Mutating a nanobody against a Chloroflexota response regulator

An arginine projects from a helix of our target, a response regulator from Chloroflexota, offering a binder both a positive charge to pair with and a long side chain to lie against. Our binder is a nanobody, and both chains are numbered sequentially, without an antibody scheme. All the structures and outcomes here are computed predictions, untested by experiment.

The target sequence: MKKILLIEDVADTVELVRRILTSRGYEFLHAPDAETGLRSALEFMPDLILLDLGLPDYDGQTLAGWIHNEKILLSTPLIAFTAWPEETAREMVNSYGFTGYISKPIVNVNAFVERVVSFIK

The starting nanobody: ELQLVESGGGLVQAGGSLTVSCAASGDTSGVFVLGWSRQAPGKERELVAEIYNNGVLYYADTVKGRFTISRDNAKNTLYLQMNSLKPEDTAMYYCAAFVIRNDIASDHWGQGTQVTVSG

Here is the predicted structure of the unmutated complex.
């Protein structure tokens, strides 16, 4: 079973993503902030990380840097999960080494799942 | 036109047990998750338990080991068996359905049933 870690502080978003991914047969892991997110990534070694850029303790690009400093996590897909405009999201991906991005809000469940699956090795 | 109607709430002494029910009627197509949430006066809504179409169960830490969610597909009825009740479990309990239709997700809520734990 593939494990997906969501690093997100907004409860309604967490519940939505949990329901979608769990319904599609993925193991859902959640961390509410950047520090817990790094610890969870190291402990559980997820197959993909969805990372909100607006976390309560540190921004998502700072967390991306922490993750990239961990050799064991370098091959783990790191996906920005963001409400930012598409062009800004692309610049963020290129500048901070994200594997890709997925837009908020989720407006089409199948499109979201297909996008997530496309990043899993 | 999915309708969710809760029942079975009431007053119970601490340490007691109670089962609440949720009857689903109307268009039940596209329901992927059925669950219970609760809200005490002055507090935010708290997810209590969920049952997924694929059989996965979820329980909040505050109720794990004390509450059991189940469903009877023949009756289109969802249950929450609550044991070892505490005053902190006092809340309005809402049945909820997570529905996906035409690739659009939505939540549907019942009107709630009051559970009051005295003691």
């Amino acid at each position: 079973m593939k494990k997906i870690l969501l690093i997100e502080d907004v409860a309604d978003t967490v519940e939505l993503v949990r329901r979608i991914l769990t319904s599609r047969g993925y193991e859902f892991l959640h961390a509410p902030d950047a520090e817990t997110g790094l610890r969870s990534a190291l402990e559980f070694m997820p197959d993909l990380i969805l990372l909100d850029l607006g976390l309560p303790d540190y921004d998502g690009q700072t967390l991306a840097g922490w993750i990239h400093n961990e050799k064991i996590l370098l091959s783990t897909p790191l996906i920005a999960f963001t409400a930012w405009p598409e062009e800004t999201a692309r610049e963020m991906v290129n500048s901070y080494g994200f594997t890709g991005y997925i837009s908020k809000p989720i407006v089409n469940v199948n499109a979201f799942v297909e996008r997530v699956v496309s990043f899993i090795k | 036109e999915l309708q969710l109607v809760e029942s079975g709430g009431g007053l119970v002494q601490a340490g007691g047990s109670l089962t609440v029910s949720c009857a689903a009627s109307g268009d039940t197509s596209g329901v992927f998750v059925l669950g219970w949430s609760r809200q005490a006066p002055g507090k935010e809504r708290e997810l209590v338990a969920e049952i997924y179409n694929n059989g996965v169960l979820y329980y909040a830490d505050t109720v794990k080991g004390r509450f059991t969610i189940s469903r009877d597909n023949a009756k289109n009825t969802l249950y929450l068996q609550m044991n070892s009740l505490k005053p902190e479990d006092t809340a309005m309990y809402y049945c909820a359905a997570f529905v996906i239709r035409n690739d659009i997700a939505s939540d549907h809520w019942g009107q709630g049933t009051q559970v009051t734990v005295s003691g």

That arginine is the target's Arg19. At the start, the binder's Val33, Glu50, Tyr52 and Phe98 rest against it, and Glu50 and Asp107 form salt bridges with it. Each trial mutates the best nanobody so far, which we call the template.

1. Does glutamine in place of Asn54 bring stronger binding than the template's? No, predicted binding weakens sharply. In CDR2, Asn54 hydrogen-bonds to the backbone of the target's Thr22. Glutamine carries the same amide one carbon farther out and may overshoot that partner, although the variant has no reliable pose in which to check.

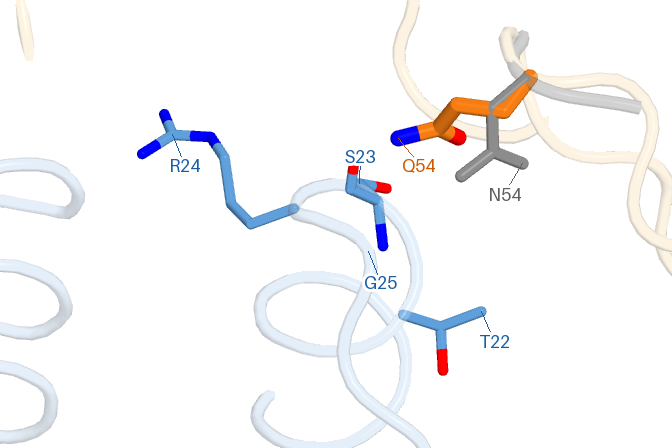
Glutamine in place of Asn54, laid onto the template's pose near target Thr22 and Ser23, with the old side chain gray, the new one orange and target residues blue. Each close-up shows one of several predicted models, with close polar atoms joined by dashes; the text follows the consensus of the predictions, so the two can differ.

2. Imagine a binder that differs from the template only by arginine in place of Phe98. How would its affinity compare? It is predicted to be far lower. This CDR3 ring lies against the target's Leu16, Arg19 and Ile20. The variant cannot be placed with confidence, but a positive charge probably suits neither the greasy patch nor the neighboring arginine.

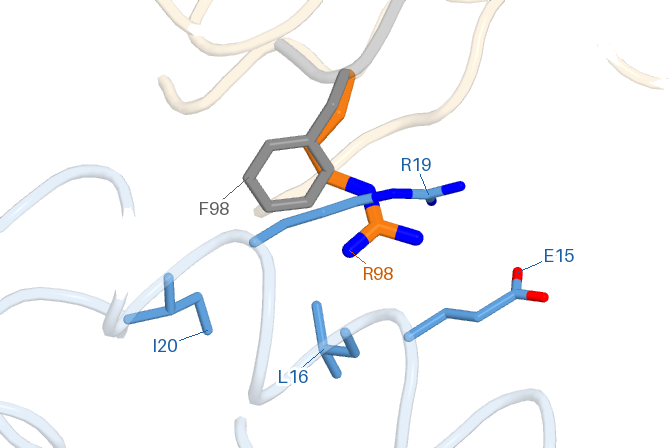
Arginine in place of Phe98, laid onto the template's pose beside target Leu16, Arg19 and Ile20.

3. Is binding lost with glutamine in place of Tyr52? Yes, computed binding declines steeply. The CDR2 tyrosine spans the target's Arg19, Thr22 and Ser23. No dependable pose emerges for glutamine, which presumably cannot cover that stretch of helix as a broad ring does.

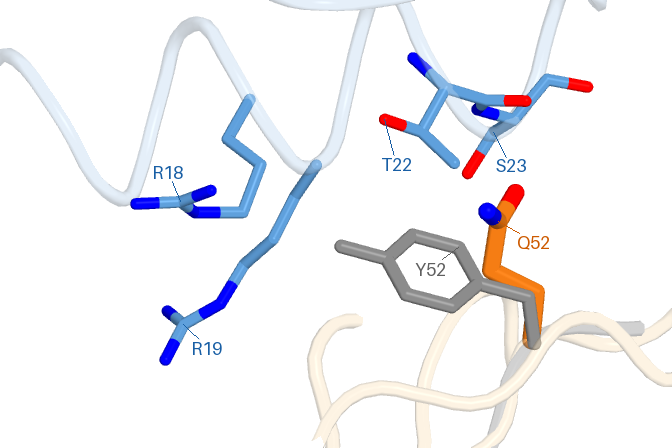
Glutamine in place of Tyr52, overlaid on the template near target Arg19, Thr22 and Ser23.

4. Plainly, does tyrosine in place of Glu50 help or harm? It harms predicted binding badly. Glu50, in CDR2, both touches the target's Arg19 and pairs with its charge. The new contacts are uncertain, but a bulky neutral ring cannot supply that salt bridge.

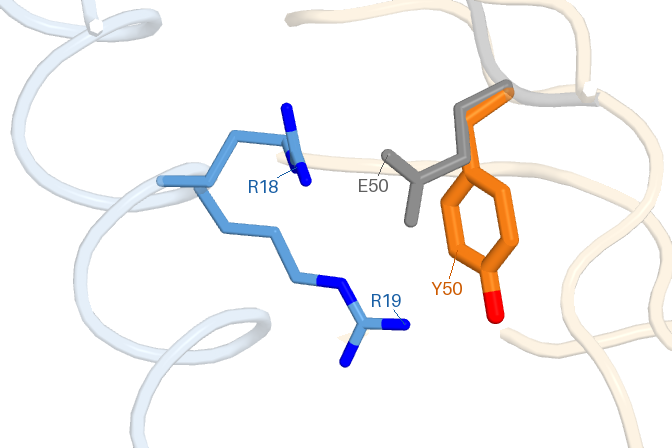
Tyrosine in place of Glu50, overlaid on the template near target Arg18 and Arg19.

5. Should we prioritize histidine in place of Tyr52 when choosing binders to make? No, expected binding falls, though less than with glutamine. A smaller ring may preserve some of tyrosine's fit against the target's Arg19, Thr22 and Ser23, but the pose is too doubtful to confirm it.

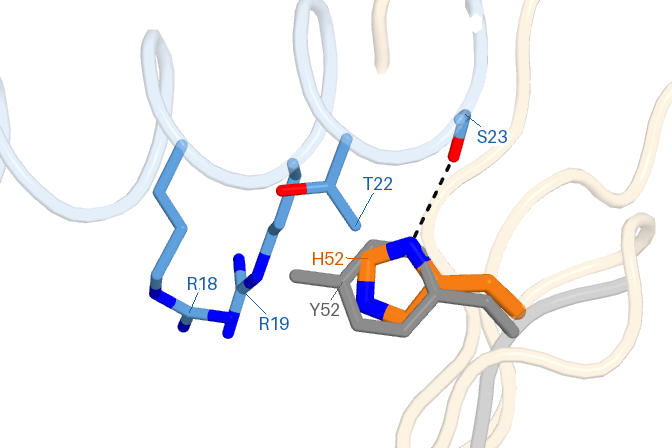
Histidine in place of Tyr52, with target Arg19, Thr22 and Ser23.

6. Does tyrosine in place of Val33 strengthen binding? No, modelled binding weakens greatly. This compact CDR1 side chain sits against the target's Arg19. Tyrosine may crowd the space around that arginine, though we have no trustworthy structure to show it.

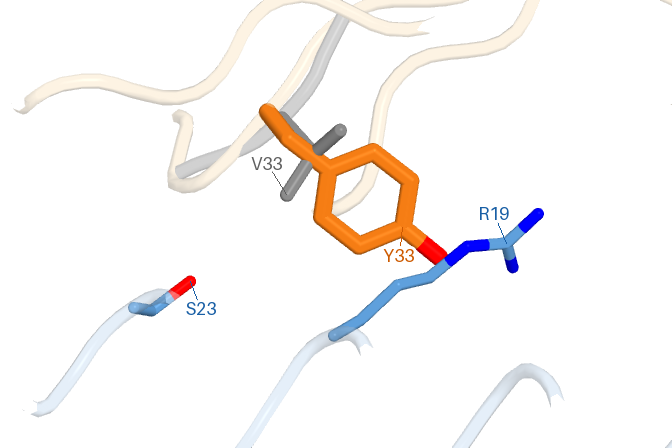
Tyrosine in place of Val33, laid onto the template's pose beside target Arg19 and Ser23.

7. Picture the template with tryptophan in place of Phe98. How would its affinity compare? It is predicted to be higher, and this variant becomes the template. Tryptophan stays against the target's Arg19 but gives up Leu16 and Ile20. The binder's Phe32 now reaches target Arg19 and its Tyr52 hydrogen-bonds to target Arg18, while its Tyr58 leaves Arg18 and its Asp107 loses the bridge to Arg19. The larger, electron-rich ring may be a better partner for arginine, but such mixed changes do not settle the cause.

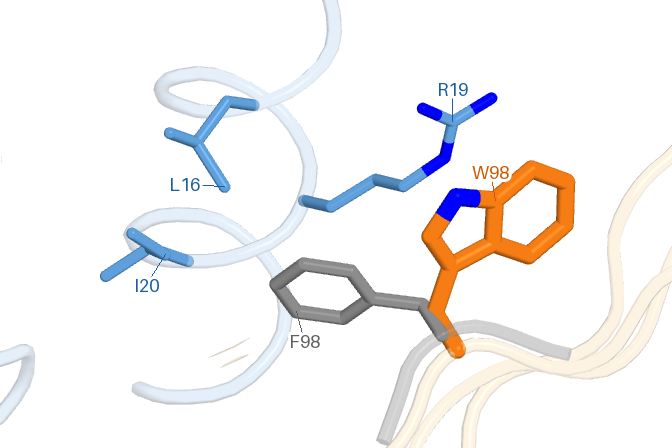
Tryptophan in place of Phe98, with target Leu16, Arg19 and Ile20.

8. Is binding lost with tryptophan in place of Tyr52? Yes, predicted binding drops a long way. In the template, tyrosine hydrogen-bonds to the target's Arg18 and covers Arg19, Thr22 and Ser23. Tryptophan yields no convincing pose; it lacks the hydroxyl and may be too wide here.

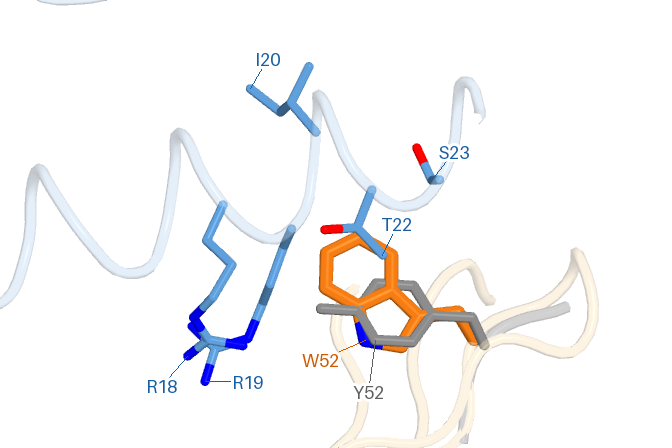
Tryptophan in place of Tyr52, overlaid on the template near target Arg18, Arg19, Thr22 and Ser23.

9. Do glutamate in place of Phe32 and asparagine in place of Asp103 together help or harm? They help predicted binding, and both join Trp98 in the template. In CDR1, position 32 trades contact with the target's Arg19 and Ser23 for a salt bridge to its Arg24. In CDR3, Asn103 does what aspartate does, touching target Asn108 and Asn110, hydrogen-bonding to Asn110 and pairing backbone to backbone with Val109. Elsewhere, the binder's Trp98 picks up target Leu16 and Ile20, and target Arg18 regains the binder's Tyr58 while losing polar links to Glu50 and Tyr52. The new salt bridge is a tempting explanation, but neither mutation is tested alone.

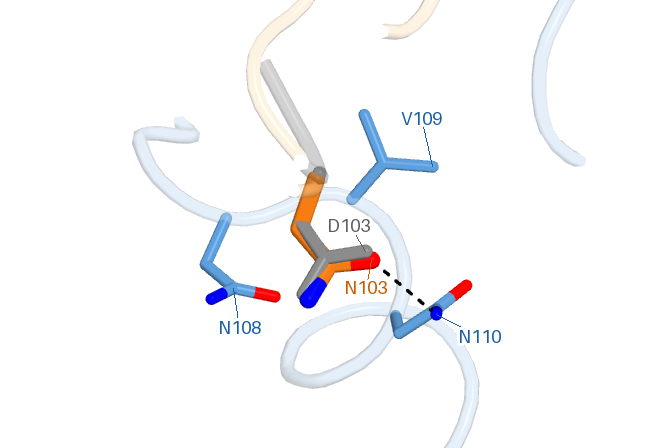
Asparagine in place of Asp103, with target Asn108, Val109 and Asn110.

10. Should we prioritize glutamine in place of Tyr52 on this template? No, computed binding again falls heavily. Glutamine touches the target's Thr22 and Ser23, hydrogen-bonding to the former and to the backbone of the latter, but no longer lies against Arg19. The binder's Val56 also leaves target Thr22, while its Glu50 gains a bridge to target Arg18. The added polar contacts apparently cannot repay the lost packing.

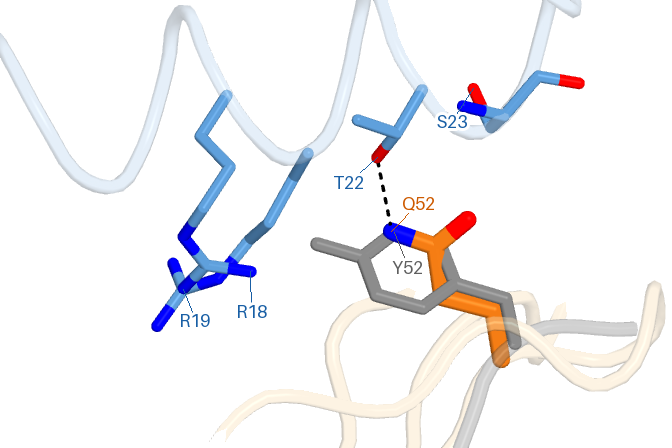
Glutamine in place of Tyr52, with target Arg18, Arg19, Thr22 and Ser23.

11. Does isoleucine in place of Glu50 bring stronger binding? No, predicted binding is much weaker, and the pose is unresolved. Isoleucine could offer the target's Arg19 a hydrophobic surface, but no counter-charge, which suggests again that the salt bridge matters.

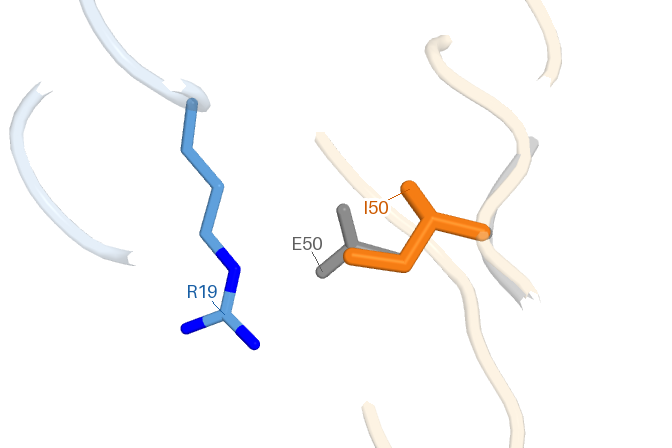
Isoleucine in place of Glu50, laid onto the template's pose beside target Arg19.

12. Suppose the only change is tyrosine in place of Asn54. How would affinity compare? It is expected to be lower. The ring settles against the target's Ser23, but the hydrogen bond to the Thr22 backbone disappears. Taken with glutamine's result, this suggests that asparagine's short amide is well placed for that backbone.

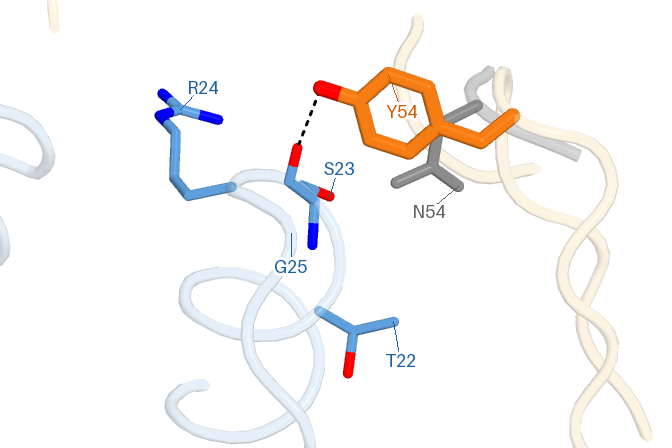
Tyrosine in place of Asn54, with target Thr22 and Ser23.

13. Is binding lost with proline in place of Glu50? Yes, modelled binding declines severely, leaving no credible pose. Proline may distort the binder's backbone, but it also shares a simpler defect with tyrosine and isoleucine: it cannot form a salt bridge with the target's Arg19.

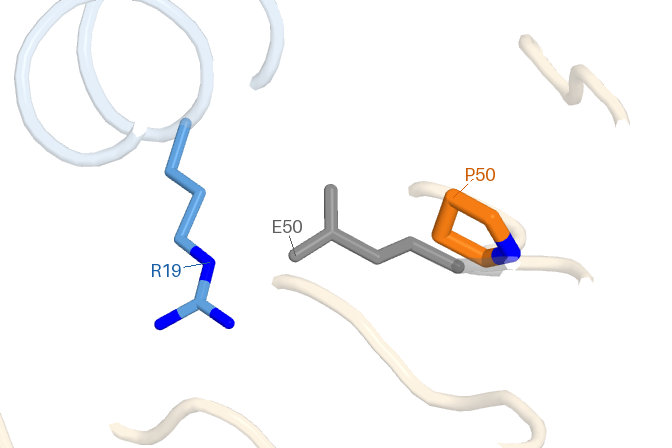
Proline in place of Glu50, with target Arg19.

14. Do arginine in place of Tyr52 and valine in place of Ile104 help or harm? Together they harm predicted binding greatly, and the new contacts cannot be read reliably. Tyr52 lies across the target's Arg19, Thr22 and Ser23, whereas Ile104, in CDR3, only grazes the target's Val107. A positive charge beside Arg19 is the likelier culprit, though this trial cannot separate the mutations.

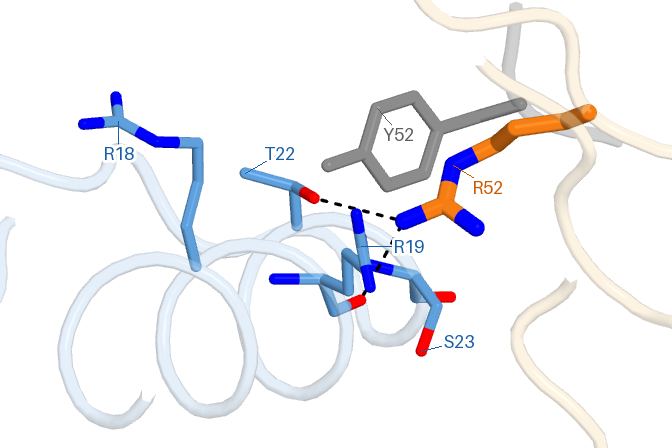
Arginine in place of Tyr52, with target Arg18, Arg19, Thr22 and Ser23.

15. Should we give priority to glutamate in place of Tyr52? No, expected binding falls sharply, with no settled pose. An acid sounds attractive near the target's Arg18 and Arg19, yet charge seems no substitute for tyrosine's fit over Arg19, Thr22 and Ser23.

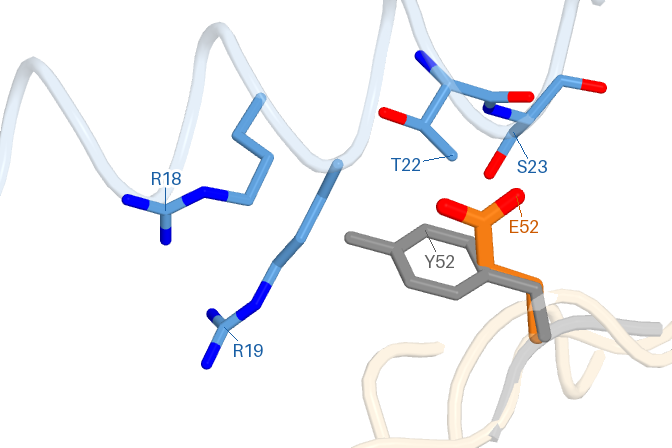
Glutamate in place of Tyr52, overlaid on the template near target Arg18, Arg19, Thr22 and Ser23.

16. Does threonine in place of Asp107 bring stronger binding? Yes, stronger binding is predicted, and the template takes on this mutation. The salt bridge from this CDR3 aspartate to the target's Arg19, absent in trial 7, is present again going into this trial, and threonine merely brushes that arginine. The contacts do not explain the gain. Perhaps, with the binder's Glu50 already paired to Arg19, another acid does not repay the cost of shedding its water.

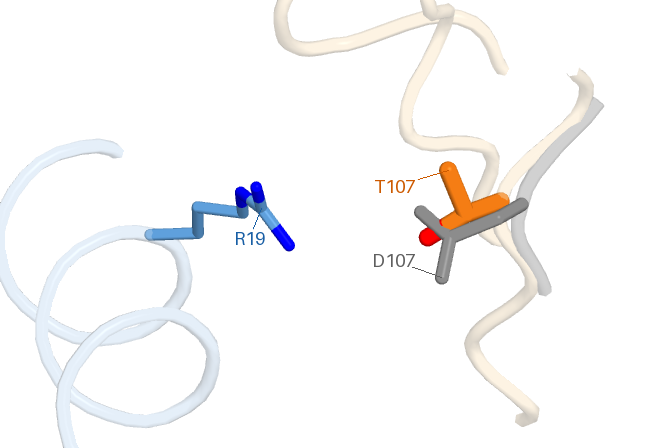
Threonine in place of Asp107, with target Arg19.

17. Imagine the template with valine in place of Ala105. How would its affinity compare? It is computed to be lower. This CDR3 alanine just skims the target's Leu16 and Val109. Valine presses against Leu16, and the binder's Asn103 gains a hydrogen bond to the backbone of target Asn110. These added contacts leave the decline unexplained, although a branched side chain might strain the loop.

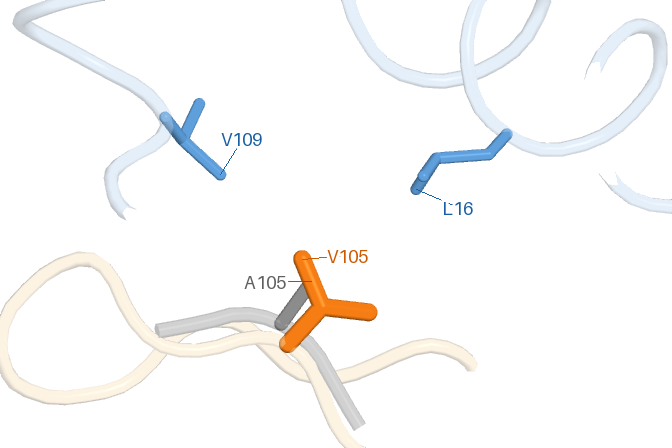
Valine in place of Ala105, with target Leu16 and Val109.

The best design overall comes from trial 16 and carries Glu32, Trp98, Asn103 and Thr107. Its predicted binding is far better than the starting nanobody's, and its interface is modelled with moderate confidence.

Its sequence: ELQLVESGGGLVQAGGSLTVSCAASGDTSGVEVLGWSRQAPGKERELVAEIYNNGVLYYADTVKGRFTISRDNAKNTLYLQMNSLKPEDTAMYYCAAWVIRNNIASTHWGQGTQVTVSG

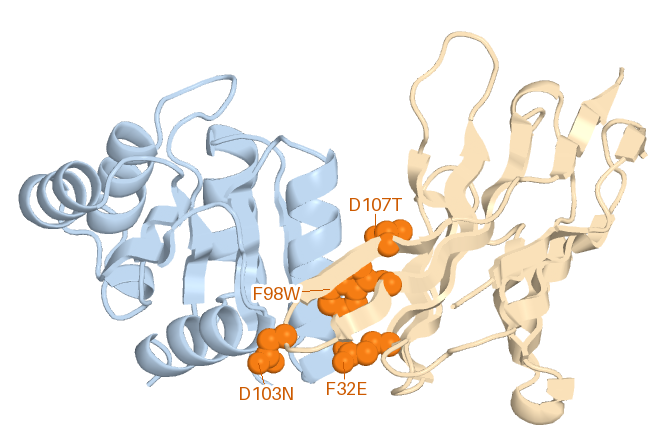
The whole final complex, with the target pale blue, the binder pale orange and the side chains that differ from the start as orange spheres.

So what does this target want from a binder? The predictions favor a close fit around its Arg19, supplied by a compact valine at binder position 33, glutamate at 50 for the salt bridge, tyrosine at 52 along the helix, and tryptophan at 98, which also covers target Leu16 and Ile20. They favor asparagine at 54 for the backbone of target Thr22, and neutral threonine over aspartate at 107.

The binder's Glu32, bridging to target Arg24, and Asn103, lying along target Asn108 to Asn110, are favored as a pair. The binder's Leu47, Val56, Tyr58 and Ile100 complete the modelled interface against target Glu15, Thr22, Arg18 and Val109 respectively, though no trial tests them. The predictions argue against replacing the binder's Tyr52, even with another ring, and against removing the acid at 50, putting a positive charge at 98, or adding bulk at 33, 54 or 105.